Substitutions in a minibinder against an Actinosynnema DUF397 protein

The target is a DUF397 domain-containing protein from Actinosynnema.

Target sequence: MSQAVSEDAPGVGRREWPVDCIDSYATGNTCVVEVSGDVVEVIGPEAEFCFALDVEQVPGFQAALASALAGARDCRTRRARR

Starting binder sequence: MREIKKGNLKIIIKEFIDKNGDIQYIAIESTDEDEIYKLKLIMKSGKVDVLYFKDLEQLEEFYDVILEIKLENQ

Modelled complex:
Amino acid sequence: MSQAVSEDAPGVGRREWPVDCIDSYATGNTCVVEVSGDVVEVIGPEAEFCFALDVEQVPGFQAALASALAGARDCRTRRARR
Amino acid sequence: MREIKKGNLKIIIKEFIDKNGDIQYIAIESTDEDEIYKLKLIMKSGKVDVLYFKDLEQLEEFYDVILEIKLENQ
């Protein structure tokens, strides 16, 4: 059977998302987003910080991050036009 | 919160109020010179935690991961 039927990830079972980042010394590192039950945890490089969201708080965090990121894109666009 | 510009530092501040959690708001900061992006989480206690990204594209990858969270698959 062809593997090209769906490009959807196996989303229901996924519990960890490693994301590339840098540490405070600008050295390449990894942060991890984890889902455990009704909680999402974000763990910074070398576990320097950790915060958690209950499942009910995720949409609000997504919206705030989307808004902040839109602002960052706009600022970069303004700078590029200089 | 308003955007704040300080010399070579661009500060982008957006408000997120988590009624049941410790986070008061998040902010994205960058400078004109090194293109490093900081995602700051400002806690209600006043504590600040920072994630650093080498460019905006890397921060966008983090955001894409946050969007993929489907705890109840709804």
């Amino acid at each position: 059977m062809s593997q090209a039927v769906s490009e959807d990830a196996p989303g229901v079972g996924r519990r960890e998302w490693p994301v590339d980042c840098i540490d405070s010394y600008a050295t390449g590192n990894t942060c991890v987003v984890e889902v455990s039950g009704d909680v999402v945890e974000v763990i910074g490089p070398e576990a320097e910080f950790c915060f958690a969201l209950d499942v009910e708080q995720v949409p609000g965090f997504q919206a705030a991050l989307a808004s902040a990121l839109a602002g960052a894109r706009d600022c970069r666009t303004r700078r590029a036009r200089r | 919160m308003r955007e704040i510009k300080k010399g070579n530092l661009k500060i982008i501040i957006k408000e997120f109020i988590d009624k049941n959690g410790d986070i008061q708001y998040i902010a994205i900061e960058s400078t004109d010179e090194d293109e490093i992006y900081k995602l700051k989480l400002i806690m209600k206690s006043g504590k600040v935690d920072v994630l650093y990204f080498k460019d905006l594209e890397q921060l966008e990858e983090f955001y894409d991961v946050i969007l993929e969270i489907k705890l109840e698959n709804q």

All structures and binding outcomes here are predictions, with no experimental measurements behind them.

The first round combines Leu56Asp, Glu57Gln and Ile66Tyr in the binder's helix, and modeling suggests that the binder loses affinity. Leu56 lies against the target's Ala72, Arg73 and Arg76. Aspartate trades that packing for a salt bridge to Arg76, while Gln57 gives up the bridge Glu57 makes to the same arginine. Tyr66 keeps the isoleucine's packing and also reaches the target's Val40 and Val58, but drops a backbone hydrogen bond to Gln62. The lost packing at 56 is a plausible cost, though no substitution is isolated.

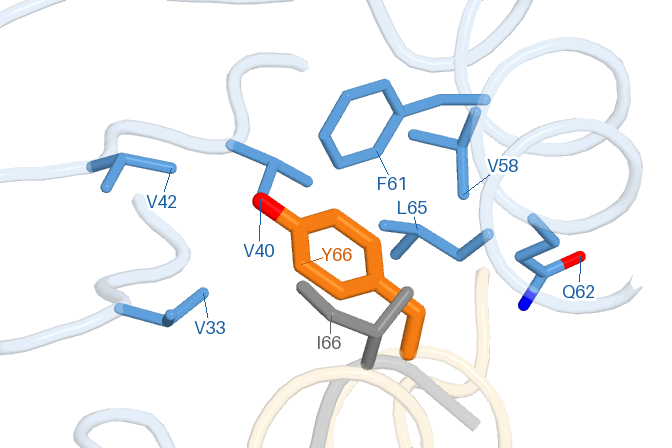
Ile66Tyr, with the old side chain gray, the new one orange and target residues, including Val33, Val40, Val58, Phe61, Gln62 and Leu65, blue. In every panel, a dashed line is a polar contact in that particular model; the description keeps to bonds found in a majority of the models.

Next come Ile23Val in a loop, Asp49Glu on a strand and Phe62Tyr in the helix. According to the prediction, this variant binds worse than the incumbent, still the starting design. Position 23 loses a marginal contact, and 49 stays against the target's Phe49. Tyr62 meets the same target residues as the phenylalanine: Val19, Val33, Val42 and Leu65. A hydroxyl may be costly in so greasy a pocket, but the contacts hardly differ and do not settle the cause.

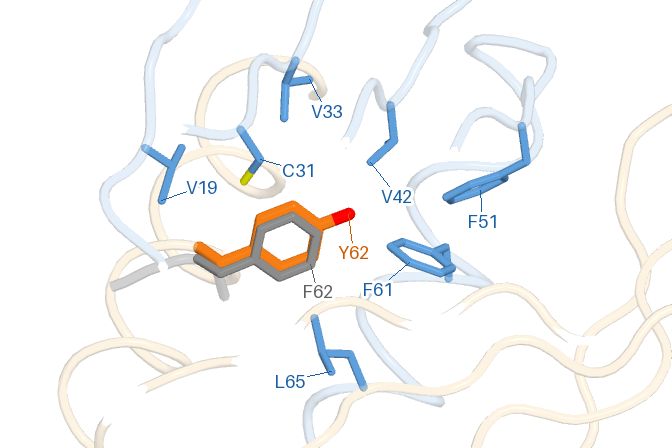
Phe62Tyr among target residues including Val19, Val33, Val42 and Leu65.

Leu67Lys, in the helix, is thought to leave the binder about as able to bind as before. Either side chain only grazes the target's Gln62, so there is presumably little hydrophobic contact to lose. The binder's Gln58 drops its hydrogen bond to the backbone of target Asp20 at no evident cost. The incumbent stays.

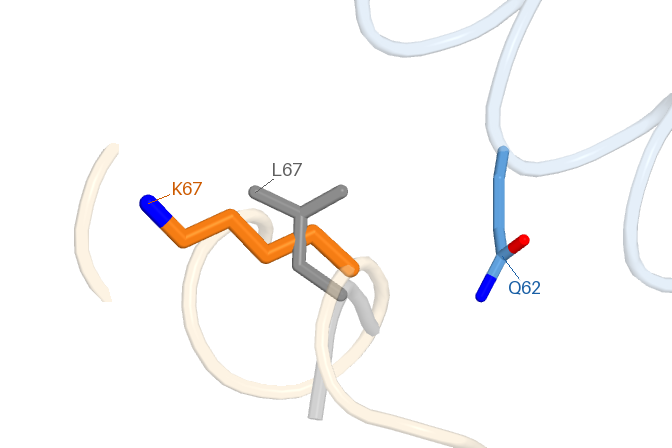
Leu67Lys beside the target's Gln62.

With Tyr37Glu, on a strand, the modeled affinity falls sharply. The tyrosine merely brushes the target's Ala72 and Arg76, and glutamate finds no lasting partner. The pose shifts, and the binder's Ile28, Ile36 and Leu41 come away from the target's Ala68, Ile22 and Phe51, respectively, though some packing appears elsewhere. My inference is that the ring supports the binder's own structure or seating, since its direct contacts cannot explain so large a loss.

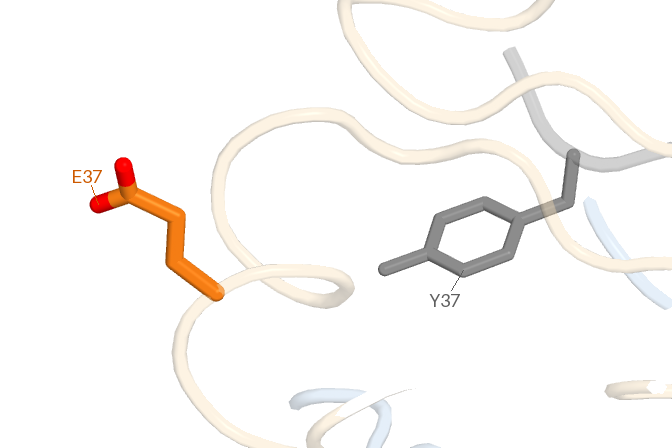
Tyr37Glu, with the old binder laid onto the new pose and no target residue near enough to draw.

The following round brings together Glu15Lys, Asp18Glu and Phe53Leu, and the variant is predicted to bind far worse than the incumbent. It has no reliable placement on the target, so we have only the old contacts. Glu15, on a strand, and Asp18, in a loop, scarcely reach the target's Ala64 and Gln57, whereas Phe53 rests on its Cys21. Phe53 also follows Tyr52, whose backbone hydrogen-bonds to that of target Ile22. Losing the ring could unsettle this strand pairing, but the charge reversal at 15 could also contribute.

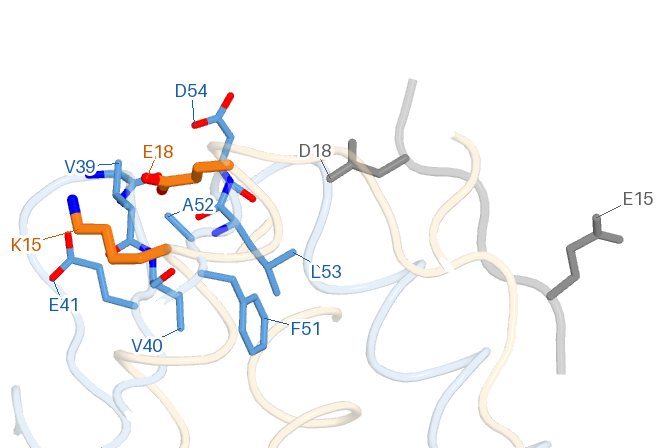
Glu15Lys and Asp18Glu, with the variant laid onto the earlier design's pose, and target residues including Asp38, Glu41, Phe51 and Asp54.

Leu67Thr is expected to leave the binder better able to bind. Where leucine only skims the target's Gln62, threonine makes a hydrogen bond to it. Lysine brought no gain here, so the benefit seems to come from a short, well-placed polar group rather than simply removing leucine. A shift in pose may also help: the binder's Leu9, Ile11 and Ile13 meet Ala68, Ser67 and Phe61 on the target helix, while Ile36 leaves target Ile22 and Ile66 leaves target Val33. This design becomes the incumbent.

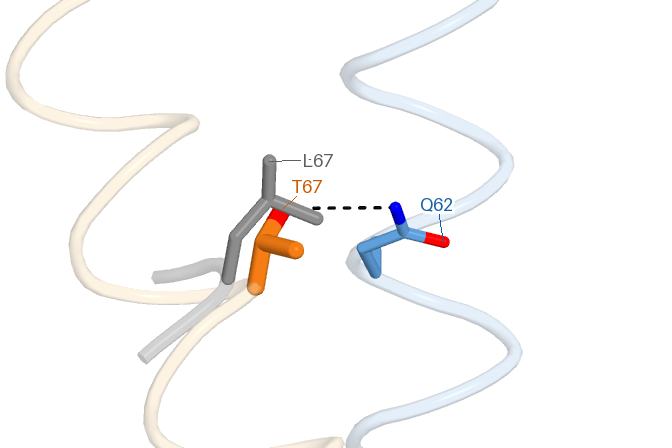
Leu67Thr beside the target's Gln62.

On that background, Lys54Leu, Phe62Asp and Tyr63Ser bring a large predicted loss of affinity, and no dependable complex emerges. In the incumbent, the loop residue Lys54 lies on the target's Ile22, and Phe62 sits among its Val33, Val42, Phe61 and Leu65. Tyr63 covers the target's Leu65, Ala66 and Leu69 and hydrogen-bonds to Gln62. Removing both rings and putting a carboxylate in a hydrophobic pocket probably undermines the center of the interface, although the individual shares are unknown.

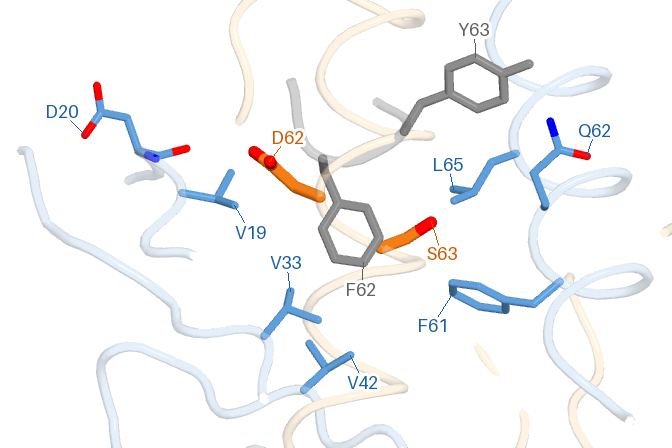
Phe62Asp and Tyr63Ser, with the variant laid onto the earlier design's pose, near the target's Val33, Val42, Phe61, Gln62 and Leu65.

By the prediction, the Leu41Phe variant binds much like the incumbent. On its strand, Leu41 contacts the target's Phe49, Cys50 and Phe51; phenylalanine keeps Phe51 and exchanges the others for Phe61. The pose adjusts, with the binder's Ile12 replacing Leu9 and Ile11 against target Ala68. This aromatic patch appears to accept a larger hydrophobe without rewarding it, and leucine is kept.

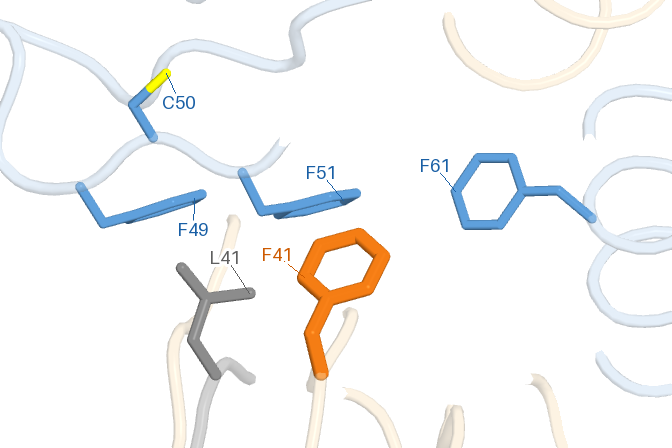
Leu41Phe with the target's Phe49, Cys50, Phe51 and Phe61.

Ile28Trp, on another strand, is thought to leave the binder less able to bind. Isoleucine fits against Leu65 and Ala68 of the target helix, and tryptophan retains only Ala68. The binder's Leu9 and Ile11 also lose contacts with that helix, though Lys14, Phe16 and Ile26 gain some. The indole is probably too bulky for a place where the binder's strands lie close against the target.

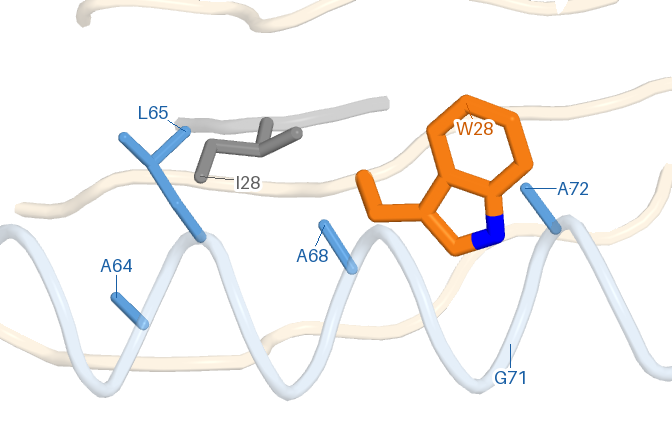
Ile28Trp with the target's Ala64, Leu65, Ala68, Gly71 and Ala72.

Modeling suggests that, with Lys14Glu, Gly21Ser and Asp32Glu, the binder gains affinity. Lys14, on a strand, has no steady partner, whereas glutamate lies against the target's Ala64 and Ser67 and hydrogen-bonds to the serine. In the loops, Ser21 just reaches target Gln57, and the longer Glu32 packs against Arg79, which aspartate only brushes in the incumbent. The pose moves, giving the binder's Glu3 a salt bridge to target Arg78, but also bringing its Lys10 near the like charge of Arg79. Both new glutamates are plausible contributors, though neither is isolated. All three substitutions join Thr67 in the new incumbent.

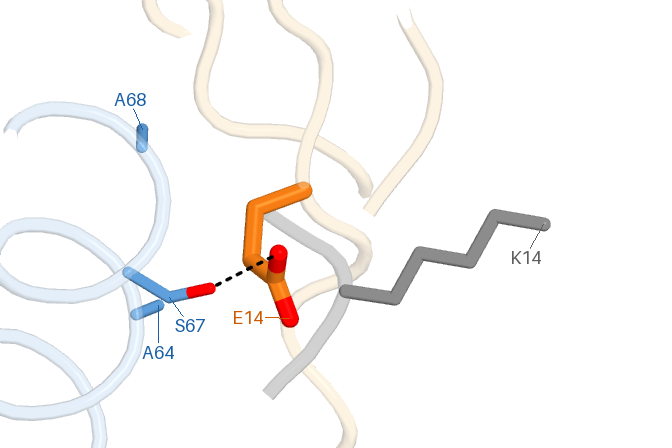
Lys14Glu, with the old binder laid onto the new pose, beside the target's Ala64, Ser67 and Ala68.

The Ile66Val variant is predicted to bind worse than this incumbent. Isoleucine contacts the target's Phe61 and Gln62, and valine, a carbon smaller, keeps only Phe61. Farther along the binder's helix, Glu68 loses its hydrogen bond to target Trp17, and Ile69 parts from Val58. Valine likely underfills the site. Extra bulk is no assured remedy, since the earlier variant carrying Tyr66 also fared worse.

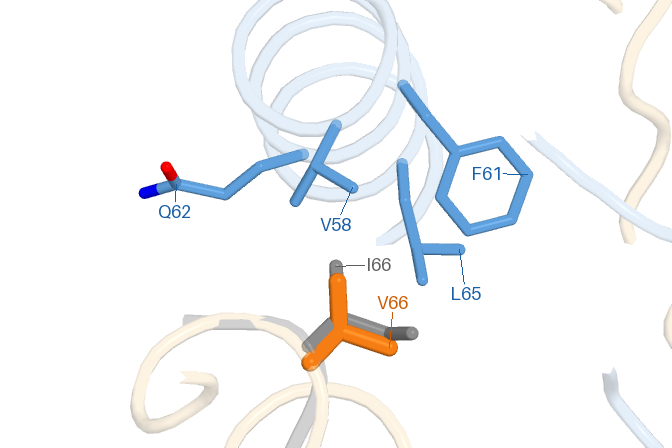
Ile66Val with the target's Val58, Phe61, Gln62 and Leu65.

Leu41Ile is expected to leave binding essentially unchanged. In the current pose, both isomers lie against the target's Phe51 and Phe61. Together with the phenylalanine result, this suggests that the position is fairly indifferent to the shape of its hydrophobe. Leu41 remains.

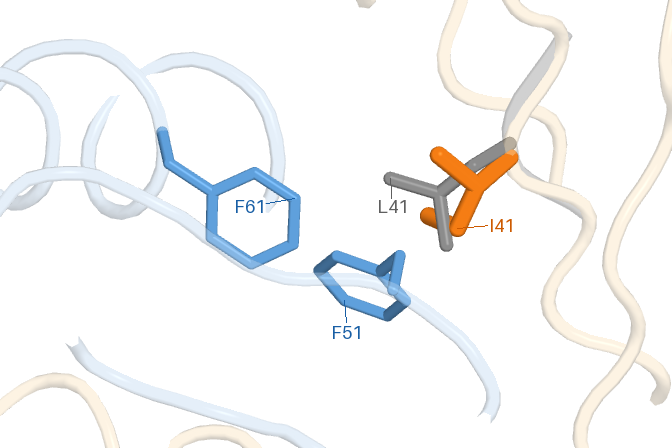
Leu41Ile against the target's Phe51 and Phe61.

Upon Ser21His, the binder loses affinity in the model. Serine makes only glancing contact with the target's Gln57, while histidine both packs against it and forms a hydrogen bond, and further contacts appear elsewhere. These gains do not explain the outcome. The loop may simply prefer a small residue, and an added hydrogen bond need not repay the cost of shedding water.

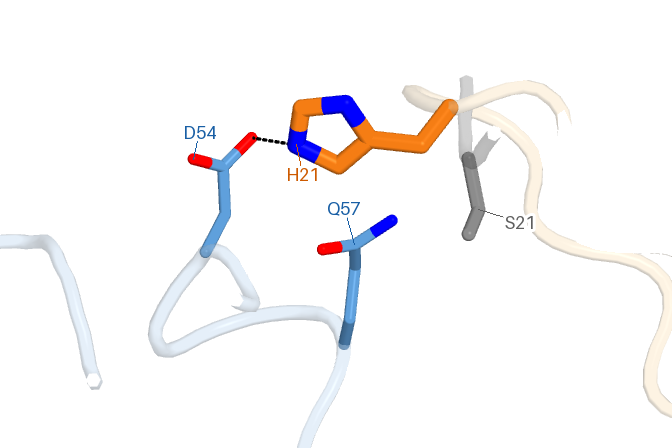
Ser21His near the target's Asp54 and Gln57.

According to the prediction, the Glu32Gln variant binds worse than the incumbent. Glutamate's packing against the target's Arg79 gives way to a backbone hydrogen bond, and the binder's Asp34 picks up a salt bridge to that arginine. Since glutamine is nearly the same size, I would infer that the negative charge helps at this arginine-rich end of the target helix, even though Glu32 shows no salt bridge of its own.

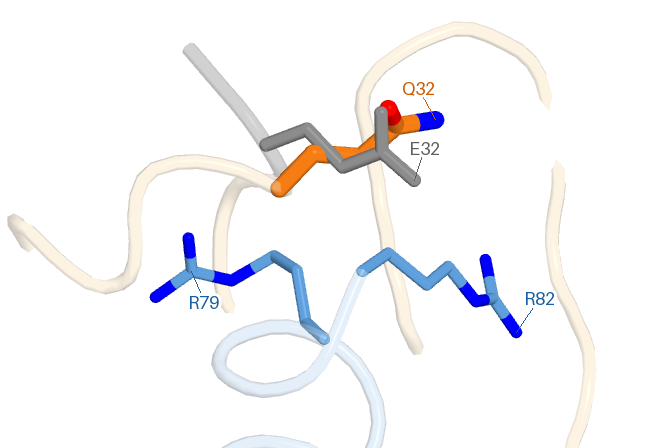
Glu32Gln near the target's Arg79 and Arg82.

Together, Lys10Pro, Glu14Lys and Glu32Lys are thought to leave the binder less able to bind. Proline removes an unfavorable charge near the target's Arg79, but loses the packing on Cys75 and suits a strand poorly. Lys14 gives up the contacts with target Ala64 and Ser67, and Lys32 hardly reaches Arg79, which should repel it. The bridge from the binder's Glu3 to Arg78 also goes. This fits a preference for glutamate at 14 and 32, without separating them from the proline.

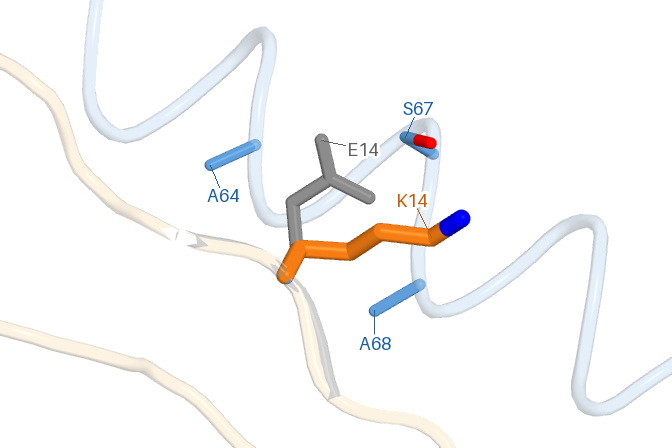
Glu14Lys beside the target's Ala64, Ser67 and Ala68.

With Tyr37Phe, Leu41Glu and Glu72Met, modeling suggests that the binder loses affinity. Phe37 packs on the target's Ala72, which tyrosine only grazes. Glu41 leaves the target's Phe51 and Phe61 for Phe49 and a hydrogen bond to the Cys50 backbone. Met72, in the helix, exchanges a salt bridge with target Arg15 for packing on Trp17, and the pose shifts. A charge at the otherwise tolerant position 41 and the lost bridge are both reasonable suspects.

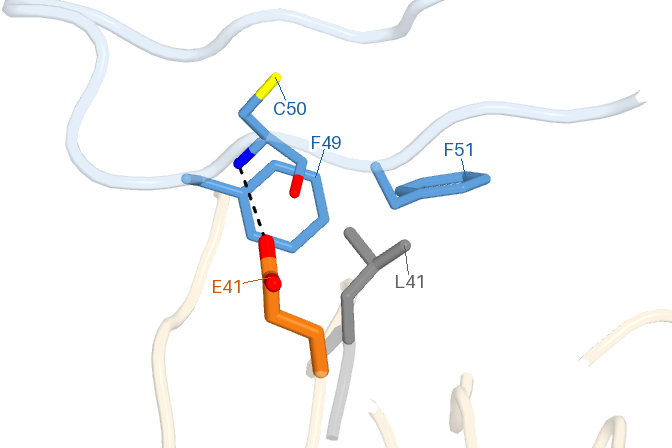
Leu41Glu, with the old binder laid onto the new pose, near the target's Phe49, Cys50 and Phe51.

The best design overall carries Lys14Glu, Gly21Ser, Asp32Glu and Leu67Thr. It is predicted to bind far better than the start, with a confidently modeled interface.

Final binder sequence: MREIKKGNLKIIIEEFIDKNSDIQYIAIESTEEDEIYKLKLIMKSGKVDVLYFKDLEQLEEFYDVITEIKLENQ

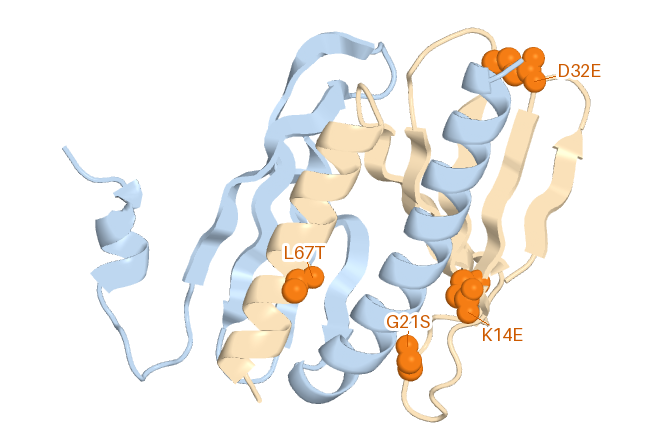
The final complex, with the target pale blue, the binder pale orange and the side chains that differ from the start as orange spheres.

For this target, the predictions favor a hydrophobic center supplied by the binder's helix and strands. Phe62 fills the pocket formed by the target's Val33, Val42 and Leu65, Tyr63 and Ile28 lie along the target helix, and Ile66 meets target Phe61. Binder position 41 accepts leucine, isoleucine or phenylalanine against target Phe51. The binder's Tyr52 pairs its backbone with target Ile22, with Phe53 alongside, and the ring at 37 seems worth keeping despite its sparse contacts.

At the rim, the predictions favor polar partners on the binder: Thr67 for the target's Gln62, probably Glu14 for Ser67, and Glu32 beside Arg79. The binder's Glu3, Glu57, Glu60 and Glu72 pair with the target's Arg78, Arg76, Arg73 and Arg15, respectively. The predictions disfavor tryptophan at binder position 28, valine at 66, histidine at 21, glutamate at 37 and glutamine at 32. Less certainly, because these came with other substitutions, they argue against polar groups at 62, a charge at 41 and lysine at 14 or 32.